# Designing a minibinder for a Hymenobacter carboxypeptidase regulatory-like domain

The target is a carboxypeptidase regulatory-like domain-containing protein from Hymenobacter.

Target sequence: MLLSVAGFVSCNSERVTSSPSSLRGQEEVRFRAAPGSAPVLVGRVQVVDEAGRFPVAKALVSIDGQAHYTDAFGAYRVPVAPGKHQVVVEHTGMRPARTTVKVEPGDSVQVTFYLRHND

Starting minibinder sequence: QSEFEKLFFGSGGADKSEVVLFLDIARDLVEAAKRQGASDEEFREVATQTTKYYKRIFPKAIRKFEPEIRKELAELSPEVLEIFEEVIAQ

Every structure and outcome here is a computed prediction, and none has been checked by experiment.

## The binder's helices

What does L29->I, in the binder's first helix, do to the starting design? Predicted binding is weaker. Neither version settles into a reliable position on the target, so contacts cannot explain the difference. The starting design remains the template, the best design so far and the one on which the next edits are made.

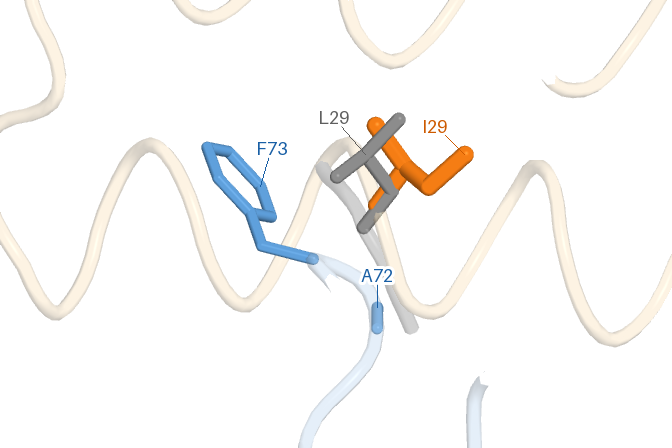
L29->I near the target's A72 and F73, with the old side chain in gray, the new one in orange and target residues in blue. The close-ups each come from a single predicted structure, whose polar contacts are dashed; the description keeps to bonds found in a majority of the models.

How does the binder respond to I57->R + E86->K? Its predicted binding grows stronger, and both edits enter the template. The design now has a defined placement, in which R57 on helix 2 lies against the target's H117 and hydrogen-bonds to it. Arginine's long chain and polar tip suit both jobs. K86, on helix 4, makes no lasting contact, so R57 is the likelier contributor, though the two are not tested apart.

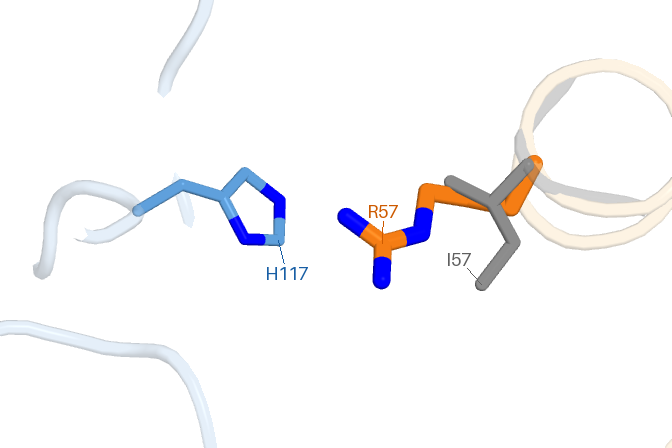
I57->R beside the target's H117.

What follows from L29->K + R56->V? Predicted binding becomes far weaker, and the variant cannot be placed with confidence. In the template, L29 rests on the target's A72 and F73, while R56 on helix 2 forms a salt bridge with the target's D49 and leans on A51. Lysine brings charge to a nonpolar patch, and valine cannot pair with an acid. Either could be to blame.

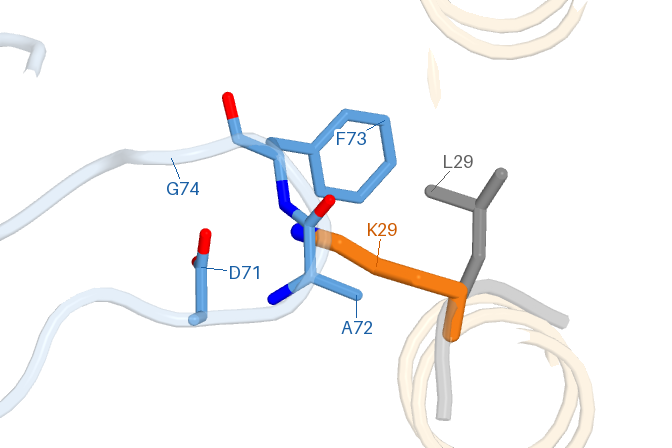
L29->K overlaid on the template's pose, near the target's D71, A72, F73 and G74.

Where does Q36->L + V46->I + Y53->D lead? It leads to much weaker predicted binding, with no dependable docking. The template's Q36 only grazes the target's D71 and F73, and its V46 sits against F73. Its Y53 does more, lying on the target's V47, F54 and H117 and hydrogen-bonding to H117. Replacing that ring with a short acid looks the most disruptive edit, but this trial cannot single it out.

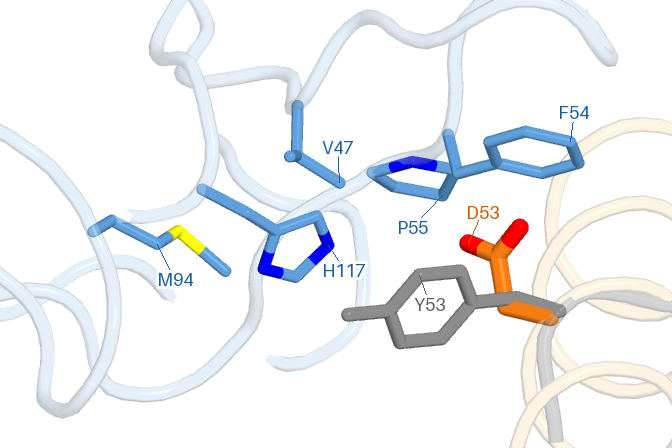
Y53->D overlaid on the template's pose, among the target's V47, F54, P55, M94 and H117.

How does L29->Q + A32->N + Q49->E fare? Binding is predicted to be weaker, and the placement is again uncertain. The binder's L29 and A32 both give the target's F73 a nonpolar surface to rest on, which polar amides would probably do less well. The binder's Q49 only brushes the target's R53, F54 and P55, and the acid's own effect there is unknown. The template stays.

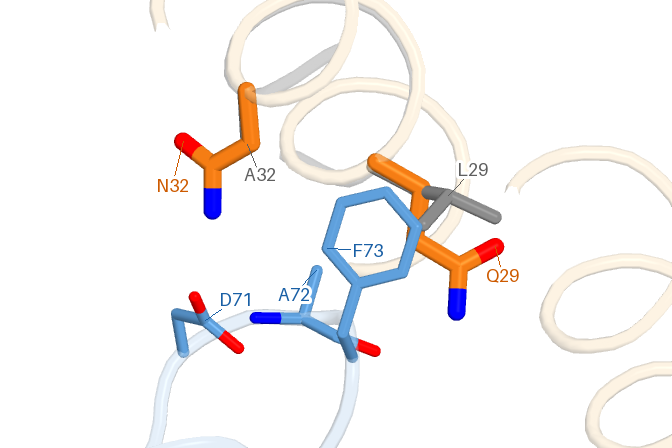
L29->Q + A32->N overlaid on the template's pose, near the target's D71, A72 and F73.

## Around the target's D49, F54 and H117

What happens with R56->H alone? Predicted binding is far stronger, and H56 joins the template. Arginine's salt bridge with the target's D49 gives way to a hydrogen bond from histidine, while contact with the target's A51 remains. A compact ring may fit here better than a long, flexible chain and give up less motion on binding. A salt bridge is not automatically the best way to meet an acid.

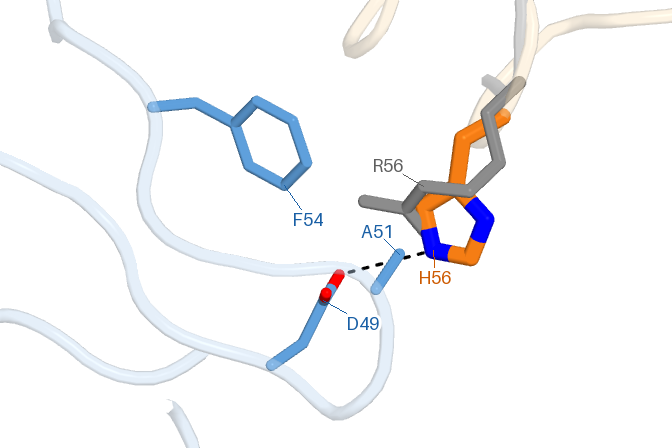
R56->H with the target's D49, A51 and F54.

And what of Y53->D by itself? The prediction is for much weaker binding, with no reliable position on the target. With the tyrosine goes the ring that covers the target's V47, F54 and H117. Aspartate is probably too short to replace it, and its charge is costly to bury. This edit needs no help from others to undo the modelled interface.

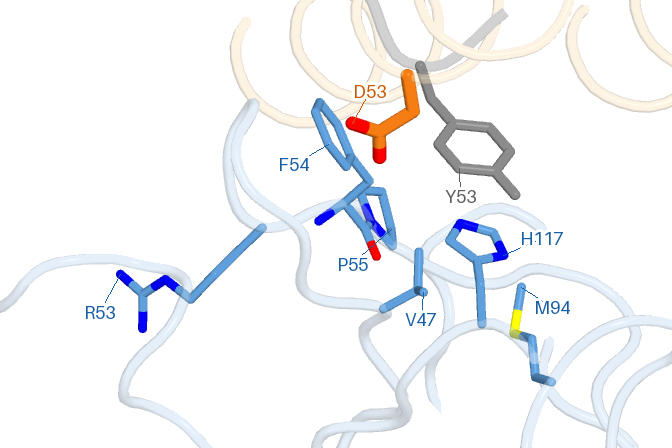
Y53->D overlaid on the template's pose, among the target's V47, R53, F54, P55, M94 and H117.

What comes of L21->E + A32->E + K52->I? Predicted binding is much stronger, and all three are carried forward. On helix 2, I52 nestles against the target's F54, which lysine only skimmed, a natural match of nonpolar surfaces. On helix 1, E21 gives up leucine's contact with the target's K58. Where A32 grazed the target's F73, E32 lies against A72 and hydrogen-bonds to its backbone, despite the nearby negative charge of D71. The binder's Q36 also gains a hydrogen bond to D71. The credit belongs to the set.

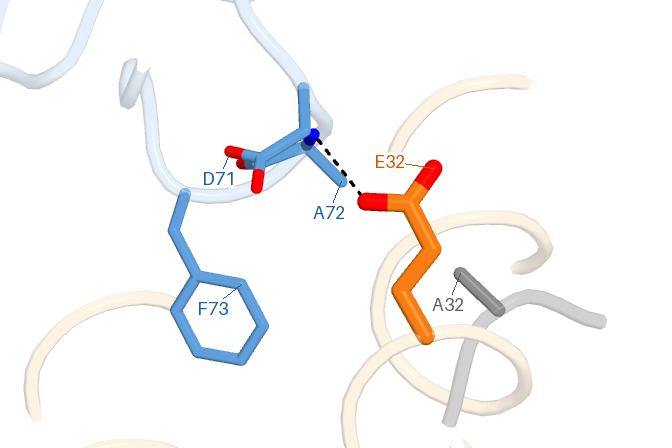
A32->E beside the target's D71, A72 and F73.

What does H56->D change? It leaves predicted binding far weaker. The template's histidine hydrogen-bonds to the target's D49 and rests on E50 and A51, whereas aspartate scarcely reaches A51. An acid facing two target acids is probably repelled. The binder's E32 also shifts from the target's A72 to F73, losing its backbone hydrogen bond, so H56 stays.

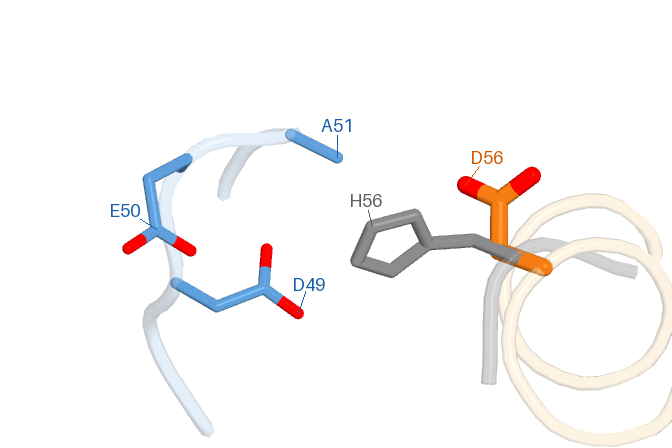
H56->D facing the target's D49, E50 and A51.

How does the design take E42->Q + Y53->L? Predicted binding turns out much weaker. On helix 2, Q42 still touches the target's F73 but lacks glutamate's salt bridge with R44. L53 keeps the target's V47 and F54 covered but loses H117, suggesting that nonpolar bulk does only part of tyrosine's job. The binder's E32 loses its backbone bond too, and the cost cannot be divided between the edits.

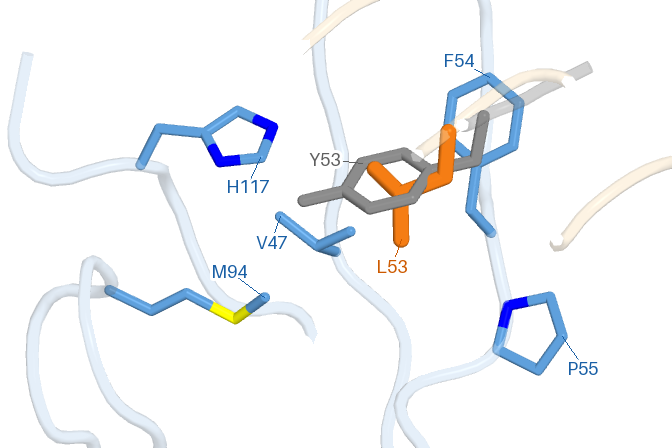
Y53->L among the target's V47, F54, P55, M94 and H117.

What about A33->S + A38->L + Y53->L? Far weaker binding is predicted, and no trustworthy placement emerges. The binder's A33, in helix 1, and A38, in the following loop, both sit against the target's F73. Serine adds polarity there and leucine adds bulk. Losing Y53's bond to the target's H117 is another plausible cause, but none of the edits is isolated.

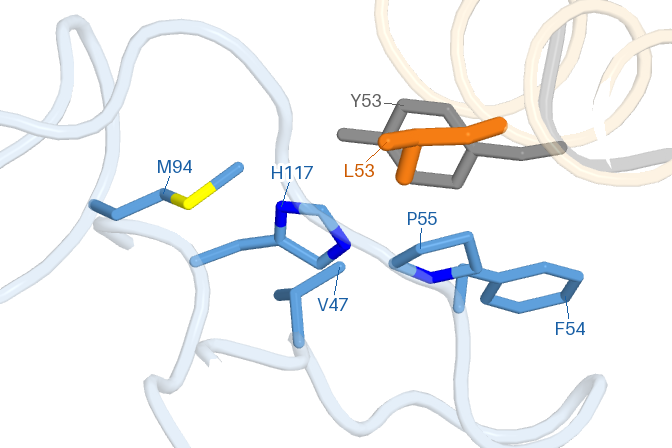
Y53->L in this variant, with the target's V47, F54, P55, M94 and H117.

Which way does D28->E + H56->T move the design? It moves toward weaker predicted binding, so the template is unchanged. The longer E28 on helix 1 forms a salt bridge with the target's K58, which D28 hardly touches in this template. But T56, probably too short, loses the target's D49 and E50 and only grazes A51. The binder's E32 also leaves the target's A72, and its A38 leaves F73. One attractive new contact need not outweigh losses elsewhere.

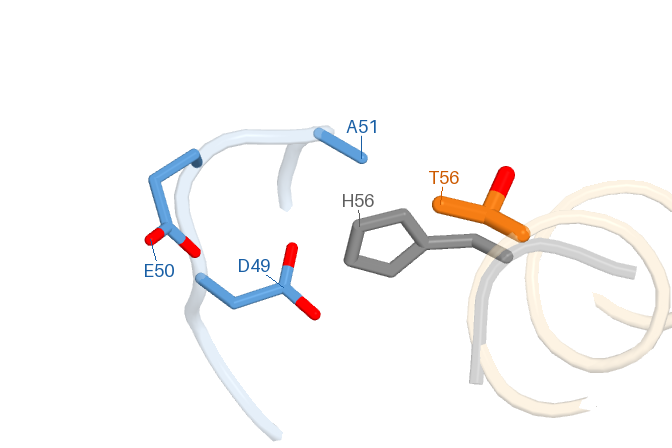
H56->T near the target's D49, E50 and A51.

## Around the target's F73 and across the binding face

What is the effect of A33->G + A38->K? Predicted binding comes out stronger, and the template takes both edits. G33 has less contact with the target's F73 than alanine had, and the binder's E42 slips off that ring. K38 keeps the loop's contact with F73, although its charge lies near the target's equally positive R44. Glycine may leave room for lysine's long chain to lie along the ring, but the contacts do not clearly explain the gain.

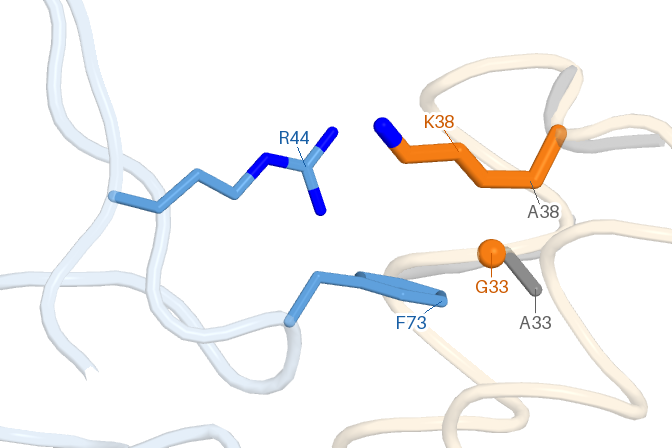
A33->G + A38->K with the target's R44 and F73.

What results from L29->F + E32->P? Predicted binding is a great deal weaker. F29 touches the target's A72 and F73 just as leucine does, but P32 loses the hydrogen bond to the A72 backbone and makes no stable contact. Proline also tends to distort helices. That could explain why the binder's Q36 loses its bond to the target's D71, and its D28 the salt bridge it now makes with K58, though the bulkier F29 may contribute.

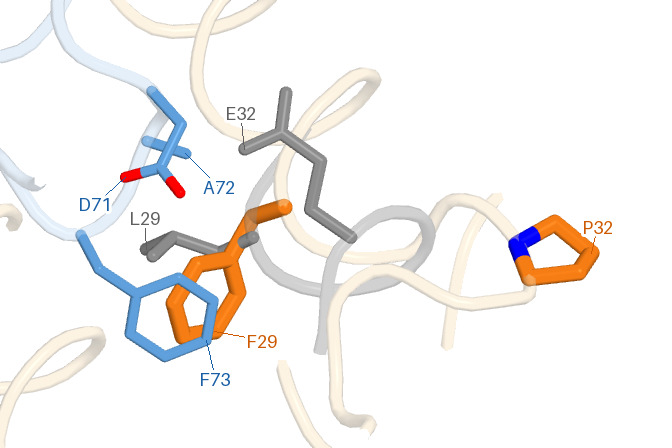
L29->F + E32->P beside the target's D71, A72 and F73.

How does Y53->Q compare with the template? Its predicted binding is far weaker. Glutamine keeps contact with the target's F54 but loses V47 and H117. The binder's H56 also loses its bond to the target's D49, and its I25 comes away from A57. Taken with the aspartate and leucine variants, this suggests that the position needs tyrosine's broad ring and far-reaching hydroxyl together.

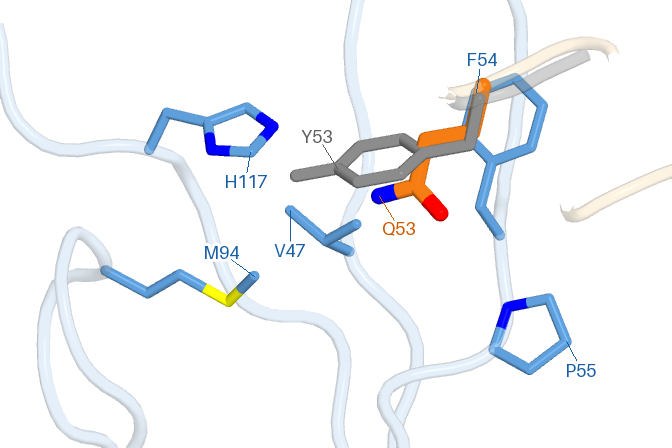
Y53->Q among the target's V47, F54, P55, M94 and H117.

What happens under E32->R + G33->E + H56->Q? The modelled binding is much weaker. R32 forms a salt bridge with the target's D71 and touches F73, but gives up the A72 backbone bond. E33 finds no lasting partner where glycine grazed F73. Q56 still hydrogen-bonds to the target's D49 but trades E50 and A51 for F54. The binder's D28 and Q36 also lose their bonds to the target's K58 and D71. Better charge matching on paper does not guarantee a better interface.

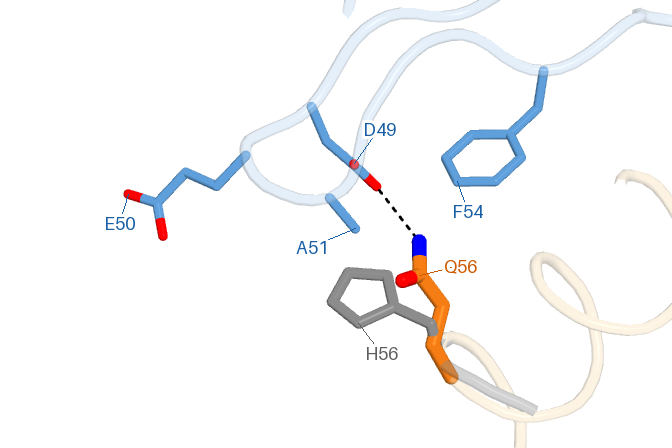
H56->Q with the target's D49, E50, A51 and F54.

What do we get from G33->V + V46->M? We get far weaker predicted binding. V33 brushes the target's F73 as glycine does, and M46 rests on the target's P55 and F73 as valine does. The unchanged contacts offer no explanation. Both side chains are larger, so crowding around F73 or within the binder is a possibility.

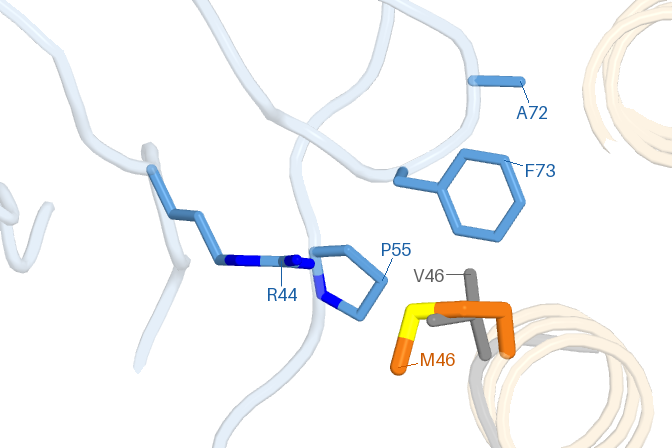
V46->M near the target's R44, P55, A72 and F73.

Where does Q36->H leave the design? Predicted binding is about the same, and the template keeps Q36. Histidine drops glutamine's hydrogen bond to the target's D71, and the binder's R57 loses its bond to H117. Meanwhile, the binder's K38 forms a salt bridge with D71, and its E32 and E42 settle against the target's F73. These gains may offset the losses.

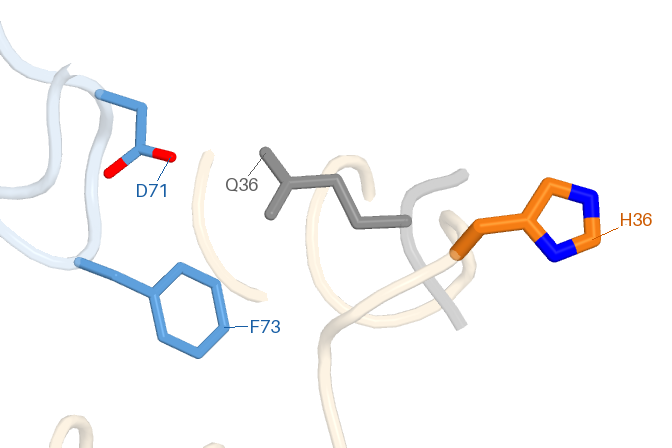
Q36->H beside the target's D71 and F73.

How does I25->R + E32->K + H56->F play out? Binding is predicted to be much weaker. R25 on helix 1 keeps isoleucine's contact with the target's A57 and adds a hydrogen bond to the A72 backbone, while K32 touches A72 but loses glutamate's bond to it. F56 retains only the target's A51, and its ring has no polar group to offer D49. The binder's D28 and Q36 lose their polar links, and its Y53 leaves the target's V47. No single edit can be blamed.

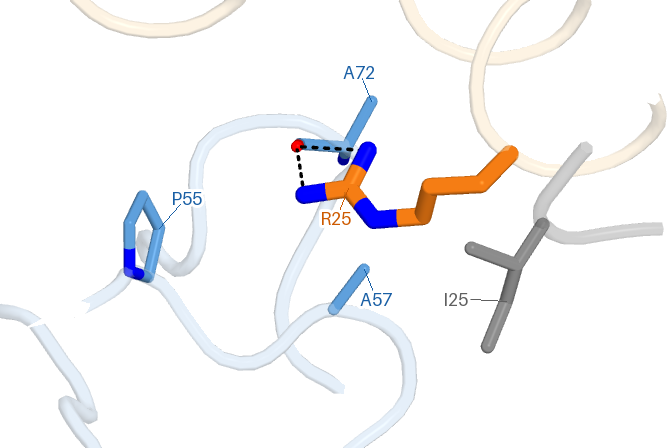
I25->R near the target's P55, A57 and A72.

## The whole interface

The best design overall carries L21->E + A32->E + A33->G + A38->K + K52->I + R56->H + I57->R + E86->K. Its predicted binding is far stronger than the starting design's, and its interface is modelled with confidence.

Final sequence: QSEFEKLFFGSGGADKSEVVEFLDIARDLVEEGKRQGKSDEEFREVATQTTIYYKHRFPKAIRKFEPEIRKELAELSPEVLEIFEKVIAQ

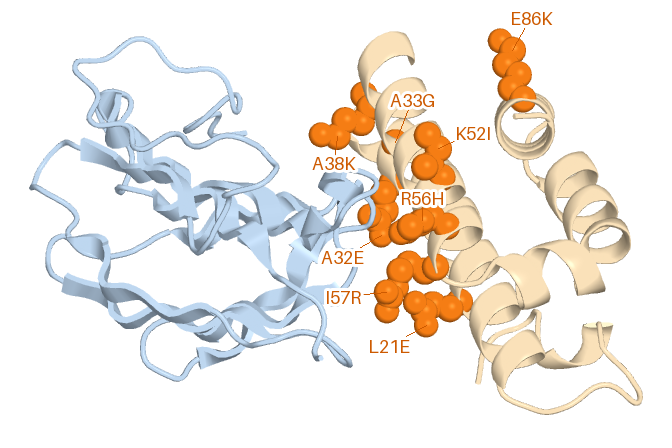
The final complex, with the target in pale blue, the binder in pale orange and the side chains that differ from the start as orange spheres.

The clearest preferences lie on the binder's helix 2. The predictions favor tyrosine at 53, covering the target's V47 and F54 and hydrogen-bonding to H117. At 56 they favor histidine, which bonds to the target's D49 while resting on E50 and A51. Nonpolar I52 against the target's F54 and long, polar R57 against H117 complete this patch, though each arrived with other edits.

Around the target's P55, A72 and F73, the predictions favor moderate nonpolar side chains at binder positions 29 and 46, with glycine at 33 and lysine at 38 as a pair. The binder's I25 covers the target's A57, and its Q49 lies on P55. Polar links surround these contacts: binder D28 to target K58, binder E42 to target R44, and binder E32 to the target's A72 backbone. Position 36 accepts glutamine or histidine about equally.

The predictions argue most firmly against aspartate or glutamine at binder position 53 and an acid at 56. Combined edits also counsel against charge or polarity at 29, proline at 32, and added bulk at 33 and 46. Above all, they favor keeping the existing contacts intact over adding a salt bridge at their expense.